# Mutations in a minibinder against a DUF2237 domain-containing protein from Ustilaginomycotina

Target sequence: MDRPLNVFGRPLTQCGTNPMTGFYRDGYCNTGTADGGSHTVAAVVSQKWLEFSASKGNDLRPILSDGCPWCLCVSRWKQSFDAFKRGELPKEGVPKVKLDATHQHALVVVSLEDLQGFAFEDGRGGSGAQDPARGGPIR

Starting binder sequence: QKTRREELKEIFDDDFVELVMSPSFIELMYKFLQKMKKKGIGYDKAFKKYLKVAKKVLKKNGIKFTKKVEKFLKEEAKYAYYN

Folding the sequences together gives this model.
């Protein structure tokens, strides 16, 4: 398998090891033809998402809790994103995405822009207070 | 900066680690437990069924089945079942 790349075309970073995640059980959201779910979205799950996903037949509560990093099936991440877009799930119910650890193959199903709207640890810039998104357009 | 393979080899025999970290073994585990889940079989029963298959693979590869091995297989199968 060639060196896996993230959604930016850079070397894929590790999603997490506690709990150990990744289809091949090495902490990376790598994938292959045997990975039918395409577990390519490196996310930090919330309790709200765990409950939402369980209600949709994807009950991960026996192995995950709030704050766990996990390589999610891309269609399940998209499911929560779509529910948010329909007003059926609050934004906090869509898992935050560790973009550097998210495999580029996720882009077959979801756009980079949509993933970036849920970036984990966003706002690390020092002057986040002047971010236009905080109060809408500023003049 | 230890790989998972290296960490496991501090606890388990090398042959066991190479088997359970192999793509074919992981793919078997995932497919088997996902099949059980889709059939509505609960995890505990699914693991017992999976363990029978896993024990045969261990024996074919000359790997001793111990309580420590069973505990590891159970935790990995749990992730494969629910994921």
């Amino acid at each position: 398998m060639d060196r896996p790349l993230n959604v930016f075309g850079r070397p894929l970073t590790q999603c997490g090891t506690n709990p150990m995640t990744g289809f091949y059980r090495d902490g990376y959201c790598n994938t292959g033809t045997a990975d039918g779910g395409s577990h390519t979205v490196a996310a930090v799950v919330s309790q709200k998402w765990l409950e939402f996903s369980a209600s949709k037949g994807n009950d991960l509560r026996p192995i995950l809790s709030d704050g766990c990093p996990w390589c999610l099936c891309v269609s399940r991440w998209k499911q929560s994103f779509d529910a948010f877009k329909r007003g059926e799930l609050p934004k906090e119910g869509v898992p935050k995405v560790k973009l550097d650890a998210t495999h580029q193959h996720a882009l077959v199903v979801v756009s980079l822009e949509d993933l970036q709207g849920f970036a984990f640890e966003d706002g690390r810039g020092g002057s986040g207070a002047q971010d236009p998104a905080r109060g809408g357009p500023i003049r | 900066q230890k790989t998972r393979r290296e960490e496991l080899k501090e606890i388990f025999d090398d042959d066991f680690v190479e088997l359970v970290m192999s793509p074919s073994f992981i793919e078997l585990m995932y497919k088997f437990l996902q099949k059980m889940k889709k059939k509505g079989i609960g995890y505990d029963k699914a693991f017992k069924k999976y363990l029978k298959v896993a024990k045969k693979v261990l024996k074919k590869n000359g790997i001793k089945f111990t309580k420590k091995v069973e505990k590891f297989l159970k935790e990995e199968a749990k992730y494969a079942y629910y994921n």

All structures and binding effects here are model predictions, and experiments could show something different.

## Step 1: I26L

Ile26, in the binder's third helix, lies against target Tyr24 and Arg25. The I26L variant shows poorer predicted binding, so the starting sequence remains the working design. Leu26 reaches only Tyr24, which loses its contact with binder Pro23 and its hydrogen bond to binder Glu27. Moving the side-chain branch point appears to unsettle the fit around this tyrosine.

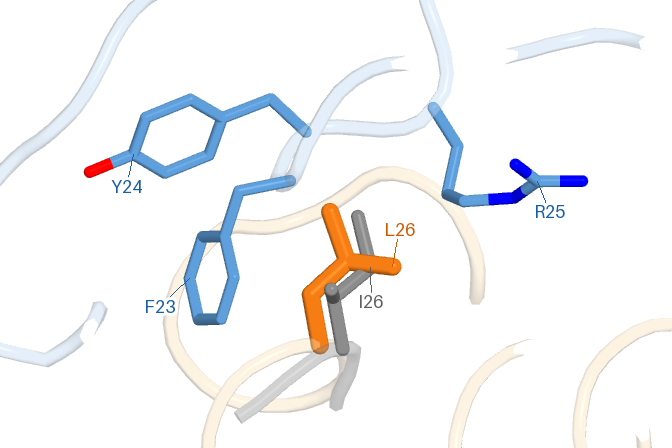
I26L beside target Phe23, Tyr24 and Arg25, with the old side chain gray, the new one orange and target residues blue. The close-ups each come from a single predicted structure, whose polar contacts are dashed; some don't hold up in repeat predictions, and the text doesn't count them.

## Step 2: I26A/Y82N

Binder Ile26 touches target Tyr24 and Arg25, while Tyr82, in the fifth helix, covers target Pro62 and Ile63. The I26A/Y82N variant is predicted to bind far less strongly and is dropped. No reliable complex emerges. Both mutations remove nonpolar surface, a plausible cause, but their effects cannot be separated.

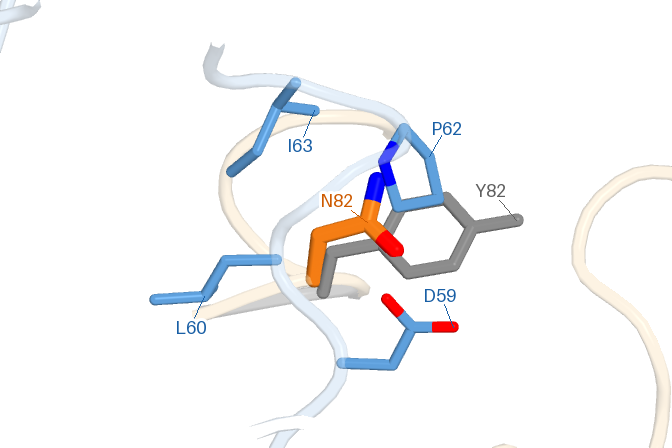
Y82N, overlaid on the earlier design's placement, with target Leu60, Pro62 and Ile63.

## Step 3: Y79F

Tyr79, in the binder's fifth helix, contacts target Pro19, Arg25, Ile63 and Trp70. With Y79F installed, the protein is expected to be a superior binder, and it becomes the working design. Phe79 keeps only Arg25 and Trp70, and binder Tyr30 leaves target His39. The old hydroxyl made no hydrogen bond to the target, so removing it may avoid burying an unsatisfied polar group.

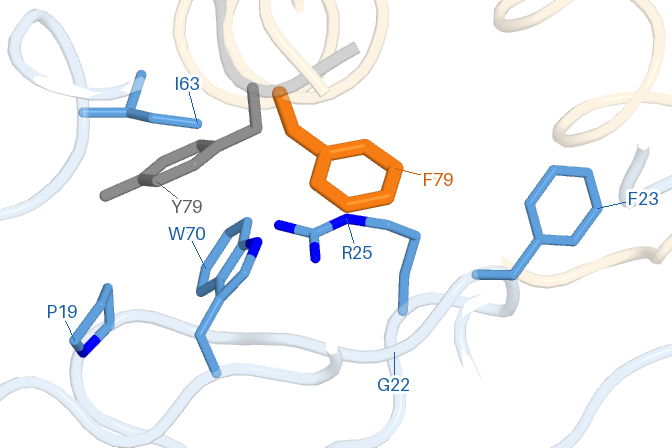
Y79F among target Pro19, Arg25, Ile63 and Trp70.

## Step 4: I26L/M29R

Binder Ile26 rests on target Tyr24 and Arg25; Met29, in the same helix, has no stable target contact. I26L/M29R is a predicted loss for binding and is not kept. Leu26 shifts to Phe23 and Tyr24, and Arg29 approaches the like-charged Arg25. Binder Tyr30 gains target Gly36, Gly37 and His39, but binder Glu27 releases Tyr24 and binder Arg4 loses its hydrogen bond to the Arg25 backbone. The disturbance at Tyr24 resembles step 1, pointing tentatively to leucine.

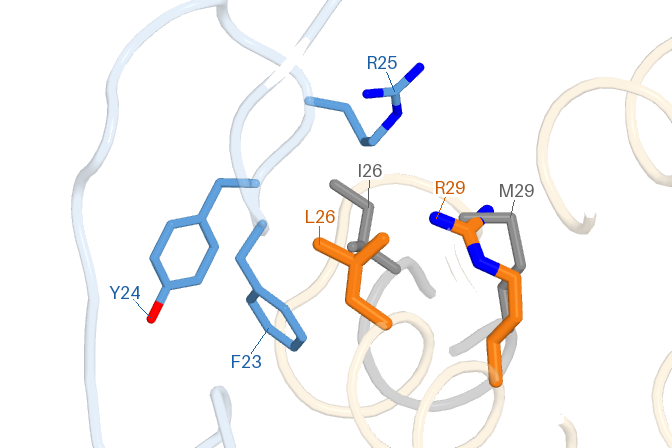
I26L/M29R near target Phe23, Tyr24 and Arg25.

## Step 5: I26L

Binder Ile26, adjoining target Tyr24 and Arg25, is now mutated alone in the Phe79 background. The binder carrying I26L greatly underperforms the working design in predicted binding and is discarded. Leu26 touches only Tyr24, and binder Glu27 again lets go of that residue. Binder Tyr30 regains target His39, but binder Asn83 loses a backbone hydrogen bond to it. Isoleucine's β-branched shape seems to support the neighboring contacts better.

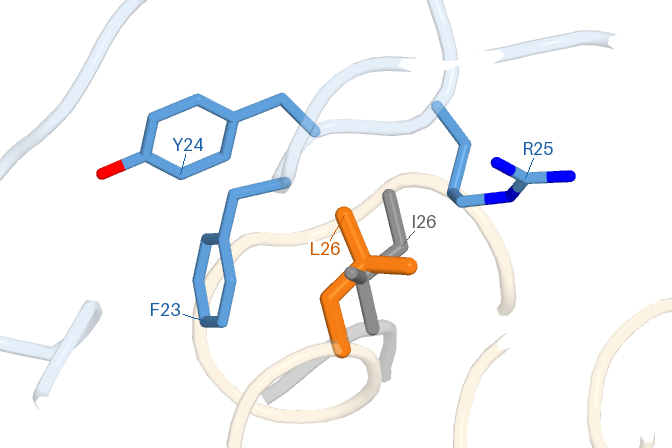
I26L in the Phe79 background, with target Phe23, Tyr24 and Arg25.

## Step 6: A77S

Ala77, in the binder's fifth helix, makes no lasting contact with the target. The prediction for A77S is a loss in affinity, and alanine stays. Ser77 also makes no contact, but neighboring Lys78 loses target Ile63. Serine favors helices less than alanine does and may loosen this segment.

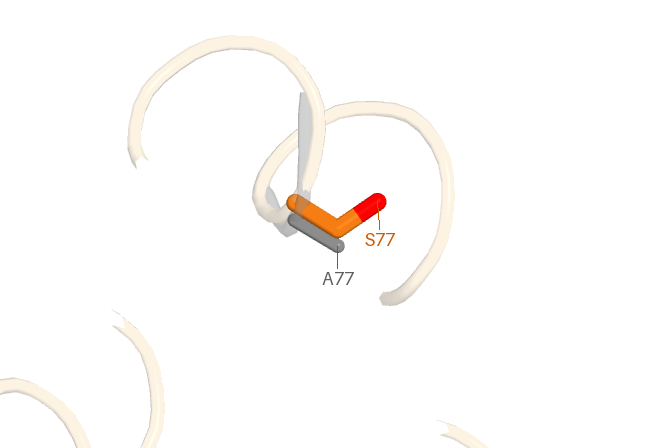
A77S, with no target residue close enough to be drawn.

## Step 7: T3S/M29R

Neither Thr3, in the binder's N-terminal loop, nor Met29 touches the target consistently. The T3S/M29R variant shows better predicted binding and becomes the working design. Ser3 stays off the interface, while Arg29 sits near target Arg25, which binder Ile26 no longer touches. Binder Tyr30 gains target His39, Phe79 gains target Ile63, and Lys78 hydrogen-bonds to the backbone of target Pro62. These indirect gains may outweigh the charge repulsion, although neither mutation can be credited alone.

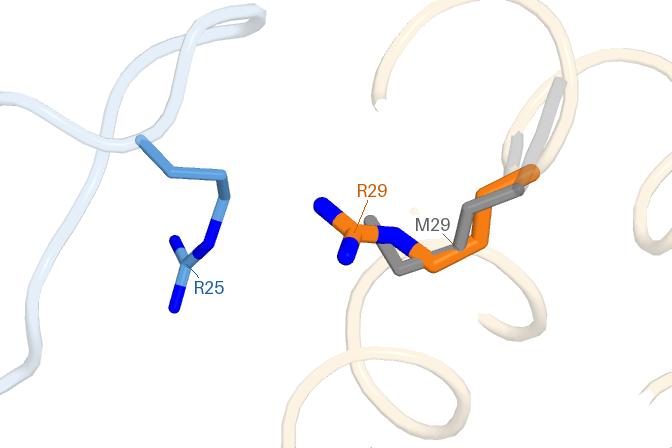
M29R next to target Arg25.

## Step 8: F72D/E75Y

Phe72 and Glu75, both in the binder's fifth helix, lack stable target contacts. The F72D/E75Y variant is predicted to bind less strongly and is set aside. Tyr75 leans on the target's C-terminal Arg139, which Asp72 grazes. Binder Arg4 moves away from target Arg25, losing its backbone hydrogen bond. Contact with a probably mobile terminus may offer little, and aspartate is a poor helix former.

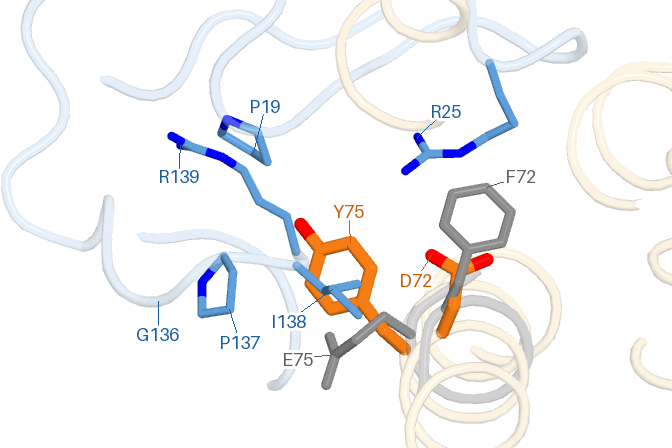
F72D/E75Y near target Pro19, Arg25, Pro137 and Arg139.

## Step 9: F72Q/F79V

Binder Phe72 is off the interface, whereas Phe79 contacts target Arg25, Ile63 and Trp70. With F72Q/F79V installed, the model predicts a superior binder, which becomes the working design. Gln72 makes no stable contact, and Val79 retains Arg25 and Trp70, so an aromatic ring is evidently unnecessary here. Binder Arg4 again gives up both its hydrogen bond and its like-charge proximity to Arg25, suggesting that this bond is dispensable. The contacts do not clearly explain the gain.

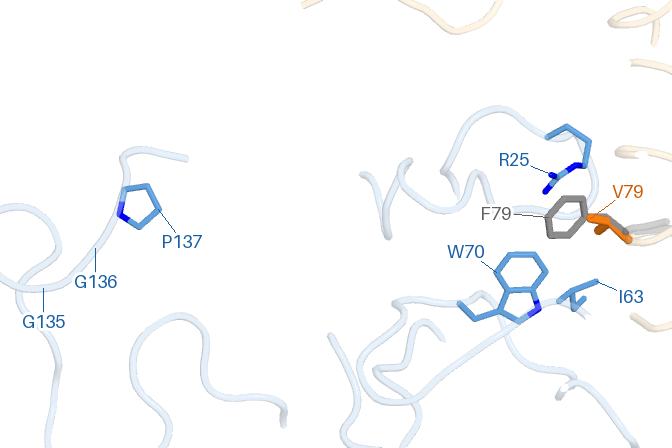
F79V with target Arg25, Ile63 and Trp70.

## Step 10: Y82V/N83H

Binder Tyr82 covers target Pro62 and Ile63, and the C-terminal Asn83 nestles against target His39 and Trp70, hydrogen-bonding to both. Y82V/N83H is a large predicted loss for binding and is not adopted. Val82 touches Leu60 and Ile63 but misses Pro62. His83 still meets both partners and bonds to His39, but loses the Trp70 bond and the backbone bond to His39. Binder Lys78 also loses Ile63 and its bond to Pro62, so damage at both patches probably contributes.

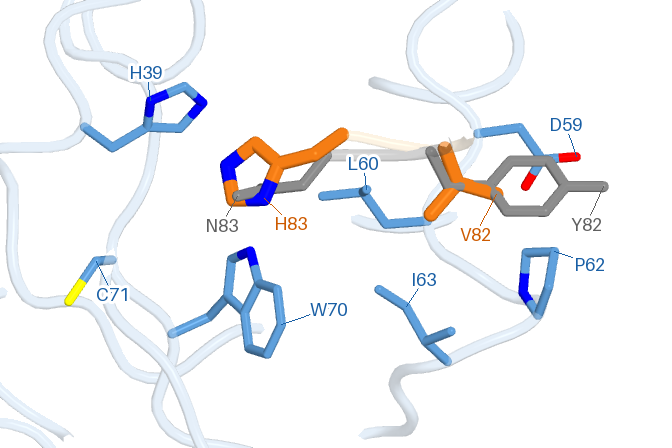
Y82V/N83H with target His39, Leu60, Pro62, Ile63 and Trp70.

## Step 11: Y30F/K78E

Tyr30, in the binder's third helix, sits against target Phe23 and His39. Binder Lys78 lies along target Pro62 and Ile63 and hydrogen-bonds to the Pro62 backbone. The binder carrying Y30F/K78E falls far below the working design in predicted binding and is dropped. It cannot be placed dependably on the target. Glutamate cannot donate lysine's hydrogen bond, though the missing tyrosine hydroxyl may also matter.

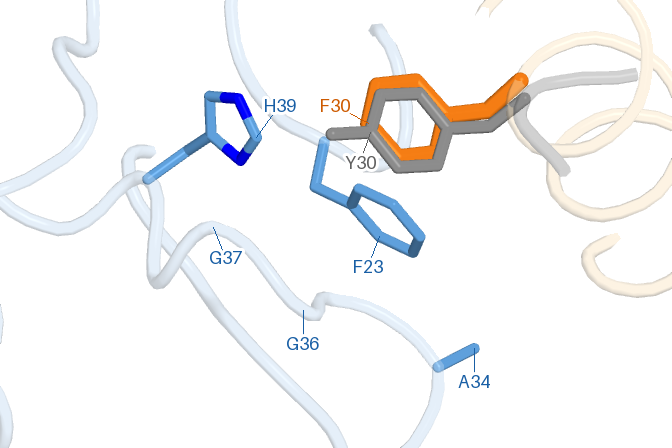
Y30F near target Phe23, Ala34, Gly36 and His39.

## Step 12: Q1K/P23V

Binder Gln1 has no stable target contact, and Pro23, in the third helix, touches target Tyr24. The expected result of Q1K/P23V is lower affinity, so the working design stands. Lys1 brushes target Thr17, and Val23 still meets Tyr24, but binder Glu27 loses its packing and hydrogen bond there. Proline's rigid ring may help maintain that geometry.

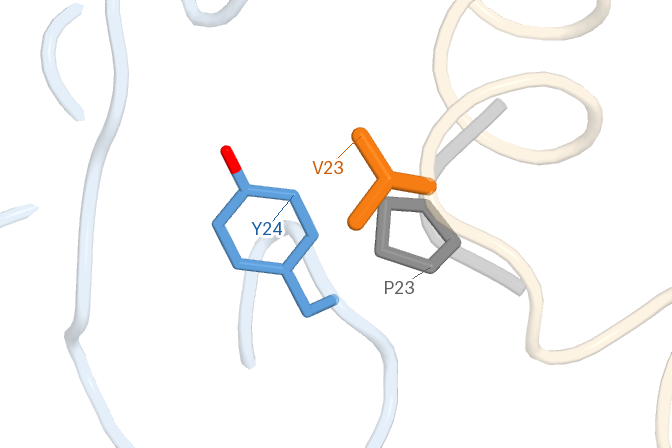
P23V against target Tyr24.

## Step 13: I26R/Y30F

Binder Ile26 contacts target Tyr24, and Tyr30, a helical turn away, contacts target Phe23 and His39. The I26R/Y30F variant shows much poorer predicted binding and is discarded. Its position on the target is unresolved. Arginine would bring positive charge into a nonpolar contact near target Arg25. Y30F, shared with step 11, is also suspect but is not tested alone.

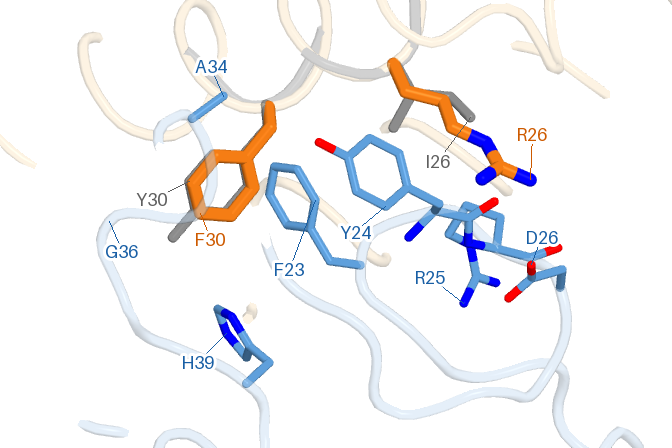
I26R/Y30F, overlaid on the earlier design's placement, with target Phe23, Tyr24, Arg25 and His39.

## Step 14: E27A/V79L

Binder Glu27 touches target Phe23, Tyr24 and Ala34 and hydrogen-bonds to Tyr24; binder Val79 meets target Arg25 and Trp70. The E27A/V79L variant is predicted to bind much less strongly and is not kept. Ala27 only skims Ala34. Leu79 adds Ile63 and a backbone hydrogen bond to Arg25, while binder Arg4 and Ile26 gain target Asp26 and Phe23, respectively. However, the salt bridge from binder Glu76 to Arg25, the Asn83 bond to Trp70 and the Pro23 contact with Tyr24 disappear. The added packing seemingly cannot replace the lost polar anchors.

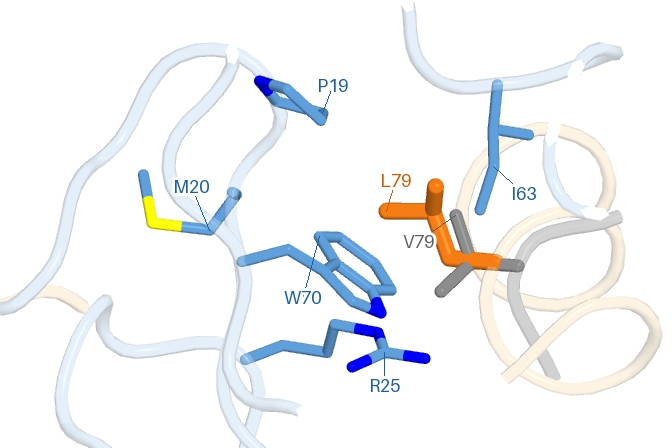
V79L among target Pro19, Arg25, Ile63 and Trp70.

## Step 15: E27F/V79W

Binder Glu27 engages target Phe23, Tyr24 and Ala34, and Val79 adjoins target Arg25 and Trp70. With E27F/V79W installed, the protein is expected to be a far inferior binder, and the pair is dropped. No credible binding mode is found. Phenylalanine cannot reproduce the hydrogen bond to Tyr24, and tryptophan may overfill its site.

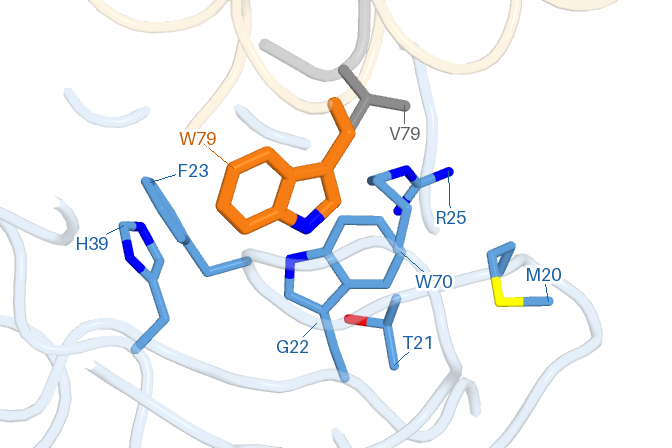
V79W near target Phe23, Arg25, His39 and Trp70.

## Step 16: Q1N/Y82R

Binder Gln1 is free of stable target contacts, while Tyr82 lies over target Pro62 and Ile63. Q1N/Y82R is a large predicted loss for binding and is set aside. The modelled arrangement is too uncertain to assign contacts. Arg82 is the likelier cause, since a flexible, charged chain replaces a ring on a nonpolar patch.

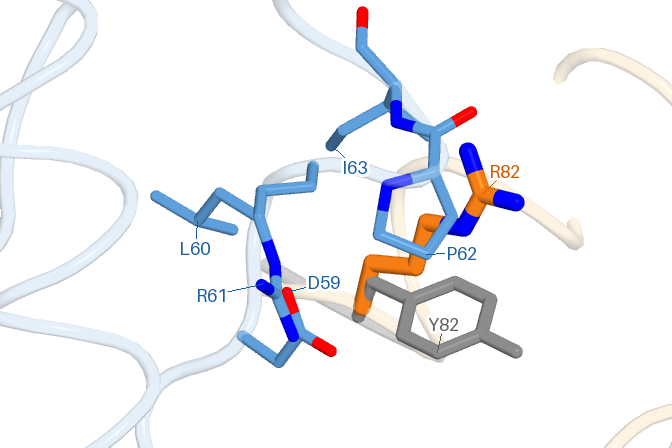
Y82R, overlaid on the earlier design's placement, with target Leu60, Arg61, Pro62 and Ile63.

## Step 17: K78R/N83L

Binder Lys78 contacts target Pro62 and Ile63, bonding to the Pro62 backbone, and Asn83 hydrogen-bonds to target His39 and Trp70. The binder carrying K78R/N83L underperforms the working design in predicted binding and is not adopted. Arg78 preserves lysine's interactions. Leu83 touches His39 and Trp70 without bonding to either, and binder Tyr30 loses His39. The missing hydrogen bonds are the likeliest explanation.

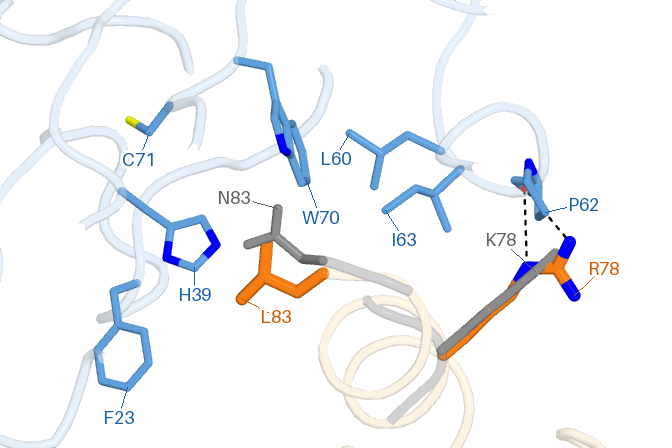
K78R/N83L with target His39, Pro62, Ile63 and Trp70.

## Step 18: Q1M/Y82F

Binder Gln1 sits off the interface, and Tyr82 rests on target Pro62 and Ile63. For Q1M/Y82F, the model suggests no real difference in affinity, and the working design is retained. Met1 makes no stable contact, and Phe82 keeps both partners. The ring therefore seems to matter more than the hydroxyl.

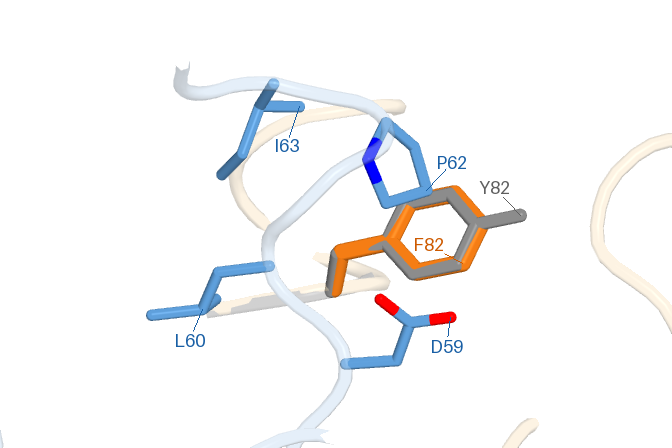
Y82F with target Leu60, Pro62 and Ile63.

## Final design

The best design comes from step 9 and differs from the start by T3S/M29R/F72Q/Y79V. It is predicted to bind far better than the starting binder, with a confidently modelled interface.

Final binder sequence: QKSRREELKEIFDDDFVELVMSPSFIELRYKFLQKMKKKGIGYDKAFKKYLKVAKKVLKKNGIKFTKKVEKQLKEEAKVAYYN

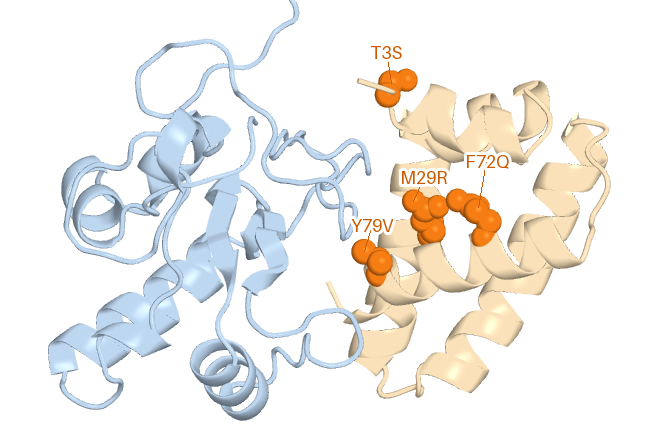
The final complex, with the target pale blue, the binder pale orange and side chains that differ from the start as orange spheres.

## What the predictions favor

At the target's Phe23–Arg25 loop, the predictions favor binder Pro23, β-branched Ile26 and a hydrogen-bonding Glu27 around target Tyr24, with Tyr30 against target Phe23 and His39. Binder Glu76 supplies a complementary charge for target Arg25.

Target Pro62 and Ile63 suit an aromatic ring at binder position 82, either tyrosine or phenylalanine, and a long hydrogen-bond donor such as lysine at 78. Binder position 79 suits a nonpolar side chain, with valine or phenylalanine in the favored designs. Asparagine at 83 bridges target His39 and Trp70 through hydrogen bonds.

Leucine at binder position 26 and serine at 77 are disfavored as single mutations. Evidence from paired mutations also argues against alanine or arginine at 26, replacing Pro23, Glu27, Tyr30 or Asn83, glutamate at 78, leucine or tryptophan at 79, and removing the ring at 82. New contacts generally do not help predicted binding when they displace the hydrogen bonds to target Tyr24, His39 or Trp70.